The surface that the binder covers on large ribosomal subunit protein uL29 is mostly helical, with a short stretch of loop, and it mixes basic side chains with nonpolar ones. The binder is an antibody Fv. Its residues are labelled heavy or light and numbered sequentially along each chain, not by an antibody scheme. Every structure and every change in binding described here comes from computation, not measurement.

Target sequence: MNAKDLRDKTVDELRDELANLKKESFNLRFQQATGQLENTAGIKAARRNAARVKTILNEKAAAAAE

Starting design: VH: QVQLVQSGAEVKKPGASVKVSCKASGYTSTGYIDHWVRQAPGQGLEWMGRIVYVYGITKYAPRLQDRVTMTRDTSTSTVYMELSSLRSEDTAVYYCARDVEDASLYWGQGTTVTVSS VL: DVVMTQSPLSLPVTLGQPASISCKSSQSPDDEGIYITLNWFQQRPGQSPRRLIYETFMQDSGVPDRFSGSGSGTDFTLKISRVEAEDVGVYYCMQGNKNLVTFGQGTRLEIK

Modelled complex:
């Protein structure tokens, strides 16, 4: 999901996306702890996506404050 | 509401063992990673190890791996940490902490273990 | 073993002023592409630790917006934009890789 797609989302949609990324983060930690983690590329993608979503939430918060 | 309640304070002599319990309540899921962390008086936090609750898979800190055992009892929703061959430097508050699917981390209230001769 | 080094170890701060705590890893925690998390914890006097930040920058539930995390590679930072009286305590960074978890030595934040 690219930054342009994320900027078109509402604050509520972005908060939902962060909640999903939290769940994915735990699932990856769980898979690692059980020796079942097969794809580390998914970890890097999840980290990049969480960073993008947080940045855009901060931008939207700043715009609302004027 | 997840609660982790730990067993009470213990006073032990050097060379003994201690087994601290951590009982969970407030939910029915079993997809957890439970950590044990201790804190000696006036000192920082030290990770002791963790157990994957549903499978009982453990990993221990290298400094403690020959003295620590972590187990769980799924029928009572309880995890245990046992530390053997106690020394005075094992005097600490022992915490359990549970990593859960919603990315929350829940802490027990702590159990004081005092090792004195 | 990975060592997490915090600075400063003691941080006196005036109420309402910003605070910043640094955490540095002795080696890259991303060994063989393993997922590495950097967390920040607060321990108020007489209490169990409380997680503030996970995944380097994600605020945990109920954590005030004045707390923020940043960093990459081996260098990480916790910032408090405006220190309040309830922020007194010891702050720890923590990294987890594969199956090992390491805490920094702690930073004591006090109001001066």
């Amino acid at each position: 999901m690219n930054a342009k797609d994320l900027r078109d989302k509402t604050v509520d949609e972005l908060r939902d996306e962060l909640a999903n990324l939290k769940k994915e983060s735990f699932n990856l930690r769980f898979q690692q702890a059980t020796g079942q983690l097969e794809n580390t590329a998914g970890i890097k993608a999840a980290r990049r996506n969480a960073a993008r979503v947080k940045t855009i939430l901060n931008e939207k918060a700043a715009a609302a404050a004027e | 509401q997840v609660q982790l309640v730990q067993s009470g304070a213990e006073v032990k002599k050097p060379g003994a063992s201690v087994k601290v319990s951590c009982k969970a309540s407030g939910y029915t899921s079993t997809g957890y990673i439970d950590h044990w962390v201790r804190q000696a008086p006036g000192q920082g936090l030290e990770w002791m190890g963790r157990i994957v609750y549903v499978y009982g898979i453990t990993k221990y800190a290298p400094r403690l791996q020959d003295r620590v055992t972590m187990t769980r009892d799924t029928s009572t929703s309880t995890v245990y940490m046992e530390l053997s061959s106690l020394r005075s430097e094992d005097t600490a508050v022992y915490y359990c902490a549970r990593d859960v699917e919603d990315a929350s981390l829940y802490w027990g209230q702590g159990t004081t273990v005092t090792v004195s001769s | 073993d990975v060592v997490m080094t915090q600075s400063p170890l003691s941080l006196p701060v005036t109420l309402g002023q910003p605070a910043s705590i640094s955490c540095k890893s002795s080696q890259s925690p991303d060994d063989e592409g393993i997922y590495i998390t950097l967390n920040w914890f607060q321990q108020r006097p007489g209490q169990s630790p409380r997680r503030l930040i996970y995944e380097t920058f994600m605020q945990d539930s109920g954590v005030p917006d004045r707390f923020s995390g940043s960093g990459s590679g081996t260098d990480f930072t916790l910032k408090i934009s405006r220190v309040e009286a309830e922020d007194v305590g010891v702050y720890y960074c923590m990294q987890g890789n594969k199956n090992l978890v390491t805490f920094g030595q702690g930073t004591r934040l006090e109001i001066k």

Each trial makes a substitution in the parent, the best design so far. The first parent is the starting design, which cannot be placed on the target with confidence.

If light G33N is applied to the binder, predicted binding stays flat. The substitution gives a flexible glycine position in CDR-L1 a small amide that can donate and accept hydrogen bonds. Neither version settles into a reliable pose, so no partner on the target can be assigned, and the parent stands.

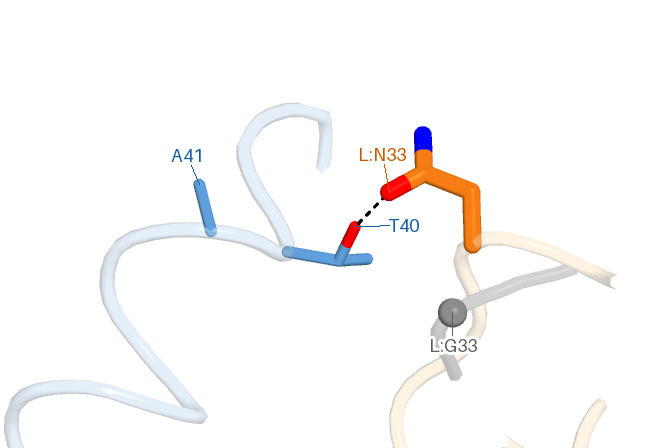
Light G33N near target Thr40 and Ala41, with the old side chain in gray, the new one in orange and target residues in blue. Here and below, any dashes link polar atoms that lie close in one sampled model; the discussion ignores those that don't recur across predictions.

Once light D30L is made, the binder is expected to grip the target about as tightly as the parent does. Leucine removes a negative charge from CDR-L1 and adds nonpolar surface. The placement is uncertain before and after, and the aspartate is retained.

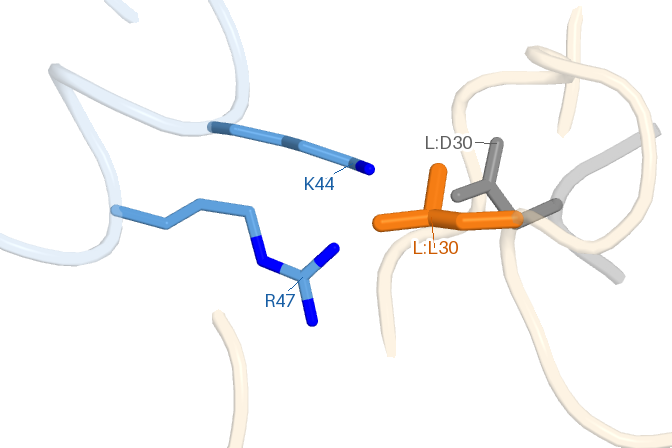
Light D30L, shown with target Lys44 and Arg47.

Judged against the parent, the light G33H variant's modelled hold on the target is neither firmer nor looser. An imidazole ring does no more here than the amide did, and the complex remains poorly defined. Glycine stays.

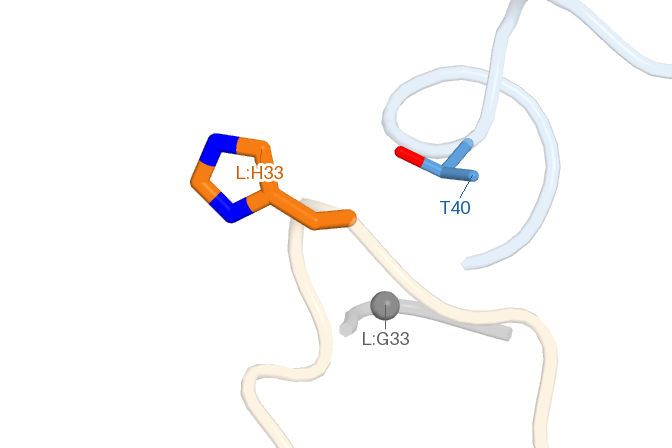
Light G33H, shown with target Thr40.

Per the model, heavy V52F probably impairs recognition of the target. A compact, branched side chain in CDR-H2 gives way to a large aromatic one. The ring may be too bulky for its surroundings, but without a dependable pose for either design, contacts cannot confirm this. The substitution is dropped.

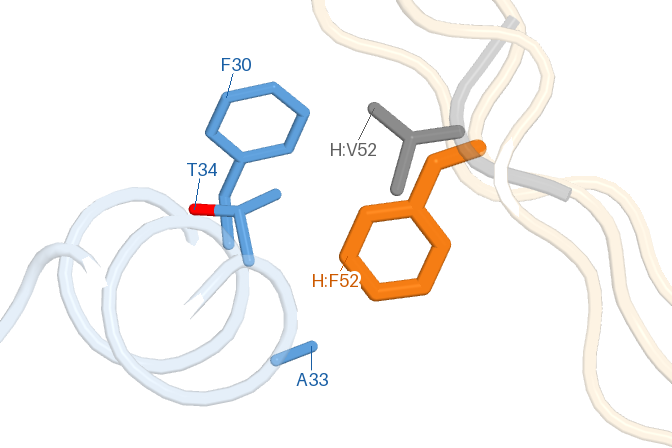
Heavy V52F with target Phe30, Ala33 and Thr34.

With light Y54W applied, predicted binding goes up. This framework position lies just before CDR-L2. Whereas the tyrosine parent has no trustworthy placement, the variant takes a defined pose in which the tryptophan rests against target Lys22. An indole offers a broad face to the methylene groups of lysine, which may help this loosely defined complex to settle. The variant becomes the parent.

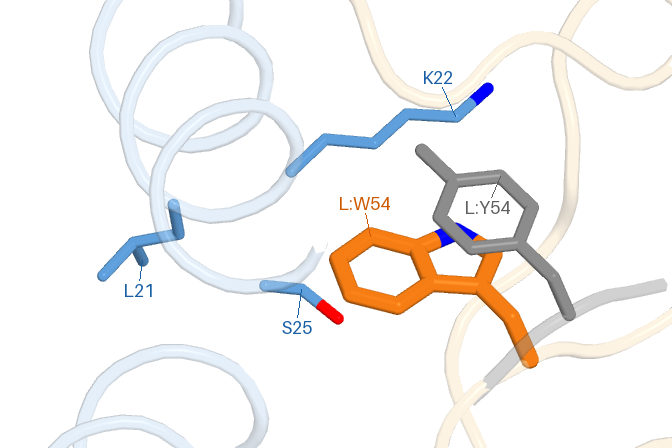
Light Y54W with target Leu21, Lys22 and Ser25.

After heavy I33L, the binder's computed grip is about as tight as the parent's. In CDR-H1, isoleucine lies against target Phe26 and Phe30; leucine keeps both and also reaches target Arg29. Elsewhere, light Tyr35 gains contact with target Arg47, but heavy Arg50 loses its hydrogen bond to the backbone of target Ala33, and light Asp60 its salt bridge with target Lys22. Either aliphatic isomer appears to suit the aromatic patch, and the other changes may cancel. Isoleucine stays.

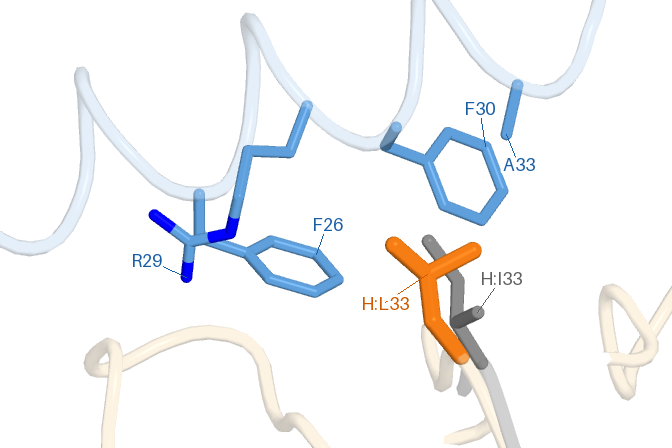
Heavy I33L with target Phe26, Arg29, Phe30 and Ala33.

Compared with the parent, the heavy A103G variant has a firmer predicted hold. The alanine in CDR-H3 presses against target Lys22, whereas glycine only grazes target Lys22, Phe26 and Arg29. The gains lie elsewhere: heavy Asp102 now meets target Lys23, and heavy Val54 meets target Phe30. Removing a methyl group and freeing the backbone plausibly lets the heavy loops seat more closely. The glycine is carried forward.

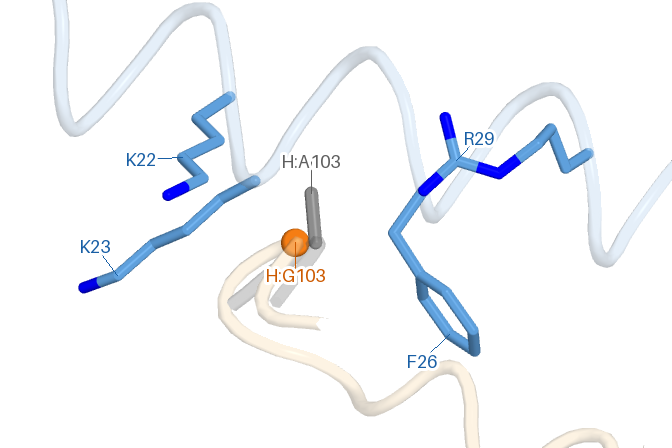
Heavy A103G with target Lys22, Lys23, Phe26 and Arg29.

The model suggests that heavy V54M leaves recognition intact. Valine in CDR-H2 touches target Phe30, while the longer, more mobile methionine finds no lasting partner. Light Phe57 meanwhile picks up target Lys54, which may offset the loss. The parent keeps its valine.

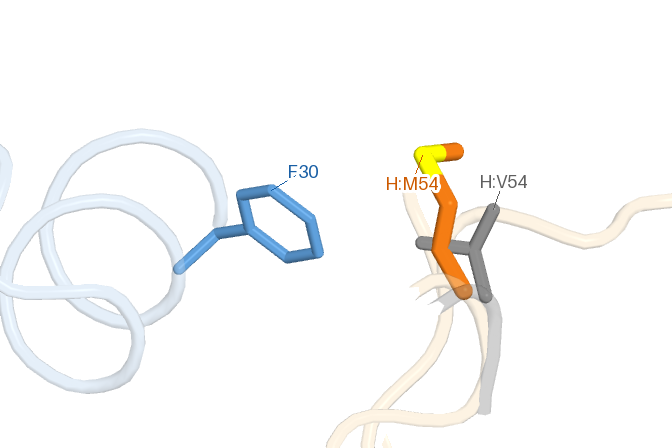
Heavy V54M, shown with target Phe30.

If light F57L is introduced, computed binding holds level. Phenylalanine in CDR-L2 sits against target Ala51, and leucine contacts both that residue and target Lys54. Light Tyr35 also gains packing and a backbone hydrogen bond with target Gln32. These additions bring no clear benefit, and the position seems to accept either hydrophobic side chain. The substitution is not kept.

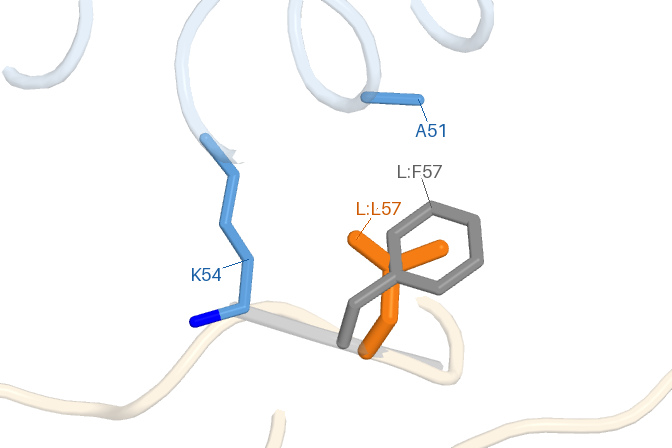
Light F57L with target Ala51 and Lys54.

Once light E32Y is in place, the binder is predicted to hold on about as tightly as the parent. The CDR-L1 glutamate has no persistent contact in this parent, and tyrosine merely brushes target Thr40 and Lys44. The ring probably buries too little surface to matter, and glutamate remains.

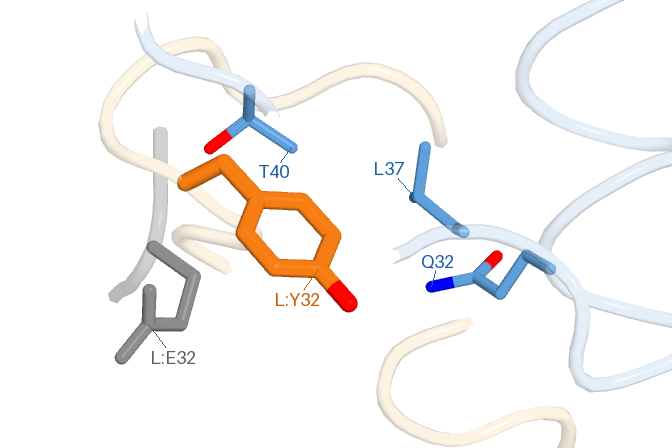
Light E32Y with target Gln32, Leu37 and Thr40.

Set beside the parent, the heavy V100T variant's modelled hold is essentially unchanged. Valine and threonine have nearly the same shape, and from this CDR-H3 position each makes only glancing contact with target Phe26. Exchanging a methyl for a hydroxyl seems to matter little where contact is so slight. Valine is retained.

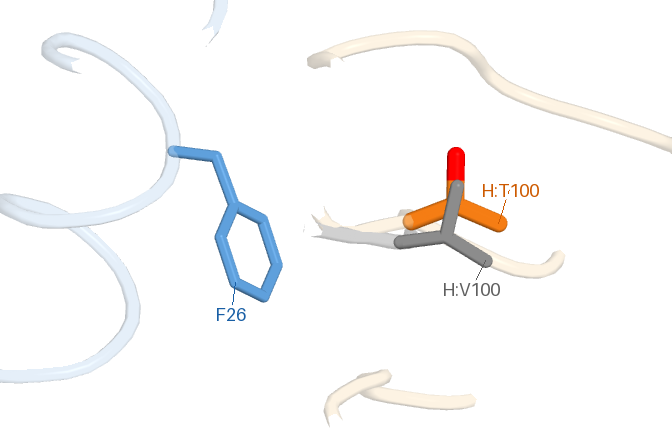
Heavy V100T, shown with target Phe26.

Per the model, heavy R50E probably preserves recognition of the target. The CDR-H2 arginine lies against target Ala33 and hydrogen bonds to its backbone, while glutamate scarcely reaches it. Heavy Val54 parts from target Phe30, and light Asn99 loses its packing and backbone hydrogen bond with target Gln32, which light Lys98 now contacts. The contacts do not readily explain why these losses cost so little, but the positive charge appears dispensable. The parent stands.

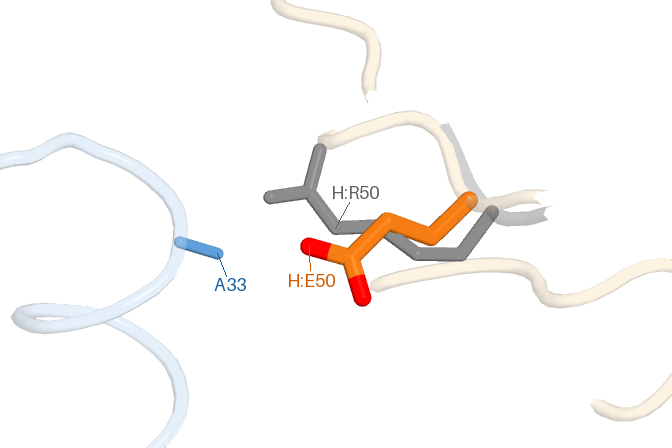
Heavy R50E, shown with target Ala33.

If heavy I33R is applied, predicted binding falls sharply. Isoleucine's contacts with target Phe26 and Phe30 disappear, and the binder adopts a different pose, where the arginine forms a salt bridge with target Glu59 but lies near the like charge of target Arg7. Since leucine is tolerated here, the likely cause is that a long, charged side chain fits poorly against the nonpolar patch. The substitution is discarded.

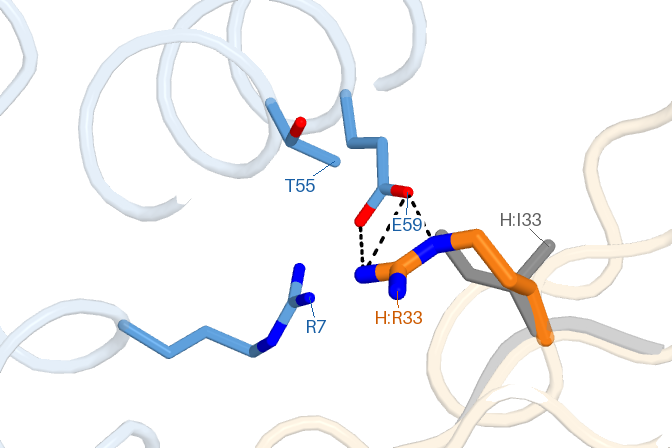
Heavy I33R with target Arg7, Thr55 and Glu59, the parent overlaid on the variant's pose.

Once light I34E is made, the binder is expected to grip the target more tightly than the parent does. Neither side chain does much directly from this CDR-L1 position: isoleucine skims target Gln32 and Ile43, and glutamate skims target Thr40. Around it, light Tyr35 gains a backbone hydrogen bond to target Gln32, light Lys98 replaces light Asn99 against that glutamine, and light Phe57 reaches target Lys54. Hydrogen bonds from light Asn99 to the target Gln32 backbone and from light Glu55 to target Ser25 are lost. The benefit may come from this rearrangement, or from adding negative charge near a basic surface. The variant becomes the parent.

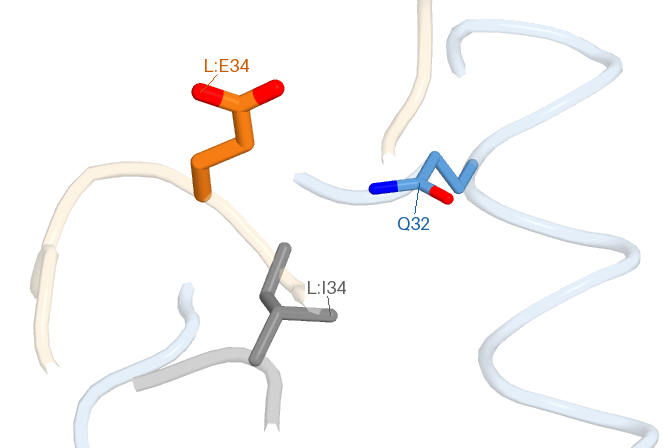
Light I34E with target Gln32, the parent overlaid on the variant's pose.

Judged against the parent, the light W54Y variant's computed hold is neither firmer nor looser. Tryptophan contacts target Lys22 and Ser25, and the restored tyrosine keeps only the lysine. Light Glu55 regains its hydrogen bond to target Ser25 and heavy Ile33 reaches target Arg29, while heavy Val54 leaves target Phe30. Tryptophan's earlier advantage thus seems to depend on context: with the later substitutions present, either aromatic ring serves. Tryptophan stays.

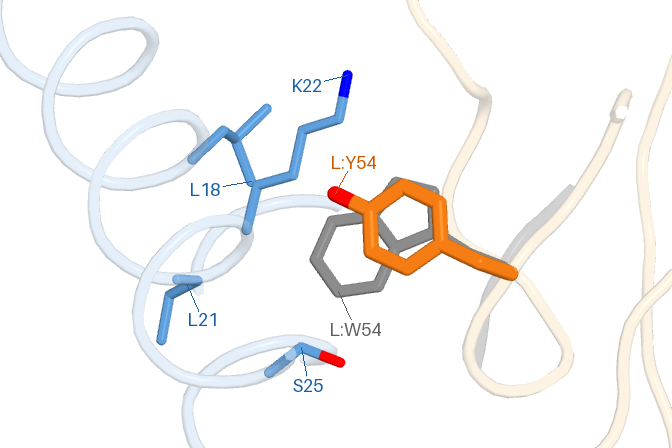
Light W54Y with target Leu18, Leu21, Lys22 and Ser25.

The best design overall is light Y54W + heavy A103G + light I34E. It is predicted to bind far better than the starting design, and its interface is modelled with moderate confidence.

Final design: VH: QVQLVQSGAEVKKPGASVKVSCKASGYTSTGYIDHWVRQAPGQGLEWMGRIVYVYGITKYAPRLQDRVTMTRDTSTSTVYMELSSLRSEDTAVYYCARDVEDGSLYWGQGTTVTVSS VL: DVVMTQSPLSLPVTLGQPASISCKSSQSPDDEGEYITLNWFQQRPGQSPRRLIWETFMQDSGVPDRFSGSGSGTDFTLKISRVEAEDVGVYYCMQGNKNLVTFGQGTRLEIK

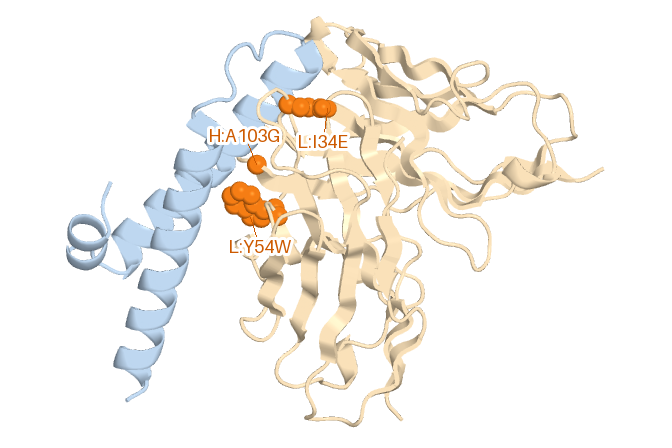
The whole final complex, with the target in pale blue, the binder in pale orange and the side chains that differ from the start as orange spheres.

The predictions favor a binder that covers target Phe26, Phe30, Ala33 and Thr34 with largely nonpolar side chains. Heavy position 33 suits isoleucine or leucine against the phenylalanines, while heavy Val52, Val54, Tyr55 and Ile57 cover the stretch from target Phe30 to Thr34. On the light chain, position 54 suits an aromatic ring against target Lys22, and position 57 a hydrophobic group against target Ala51. Light Tyr35, never varied, lies among target Leu28, Arg29, Gln32, Leu37 and Ile43 and hydrogen bonds to target Ser25.

Acidic side chains answer the target's basic ones. In the final model, heavy Asp99 pairs with target Arg29, and light Glu32, Glu55 and Asp60 pair with target Lys44, Arg47 and Lys22 respectively, although no trial isolates the worth of these salt bridges. Glycine at heavy 103 and glutamate at light 34 are favored despite little direct contact, perhaps because they help other residues to seat. The predictions give no reward for enlarging a side chain that only brushes the surface, and they argue against phenylalanine at heavy 52 and, most strongly, against arginine at heavy 33, facing the target's aromatic patch.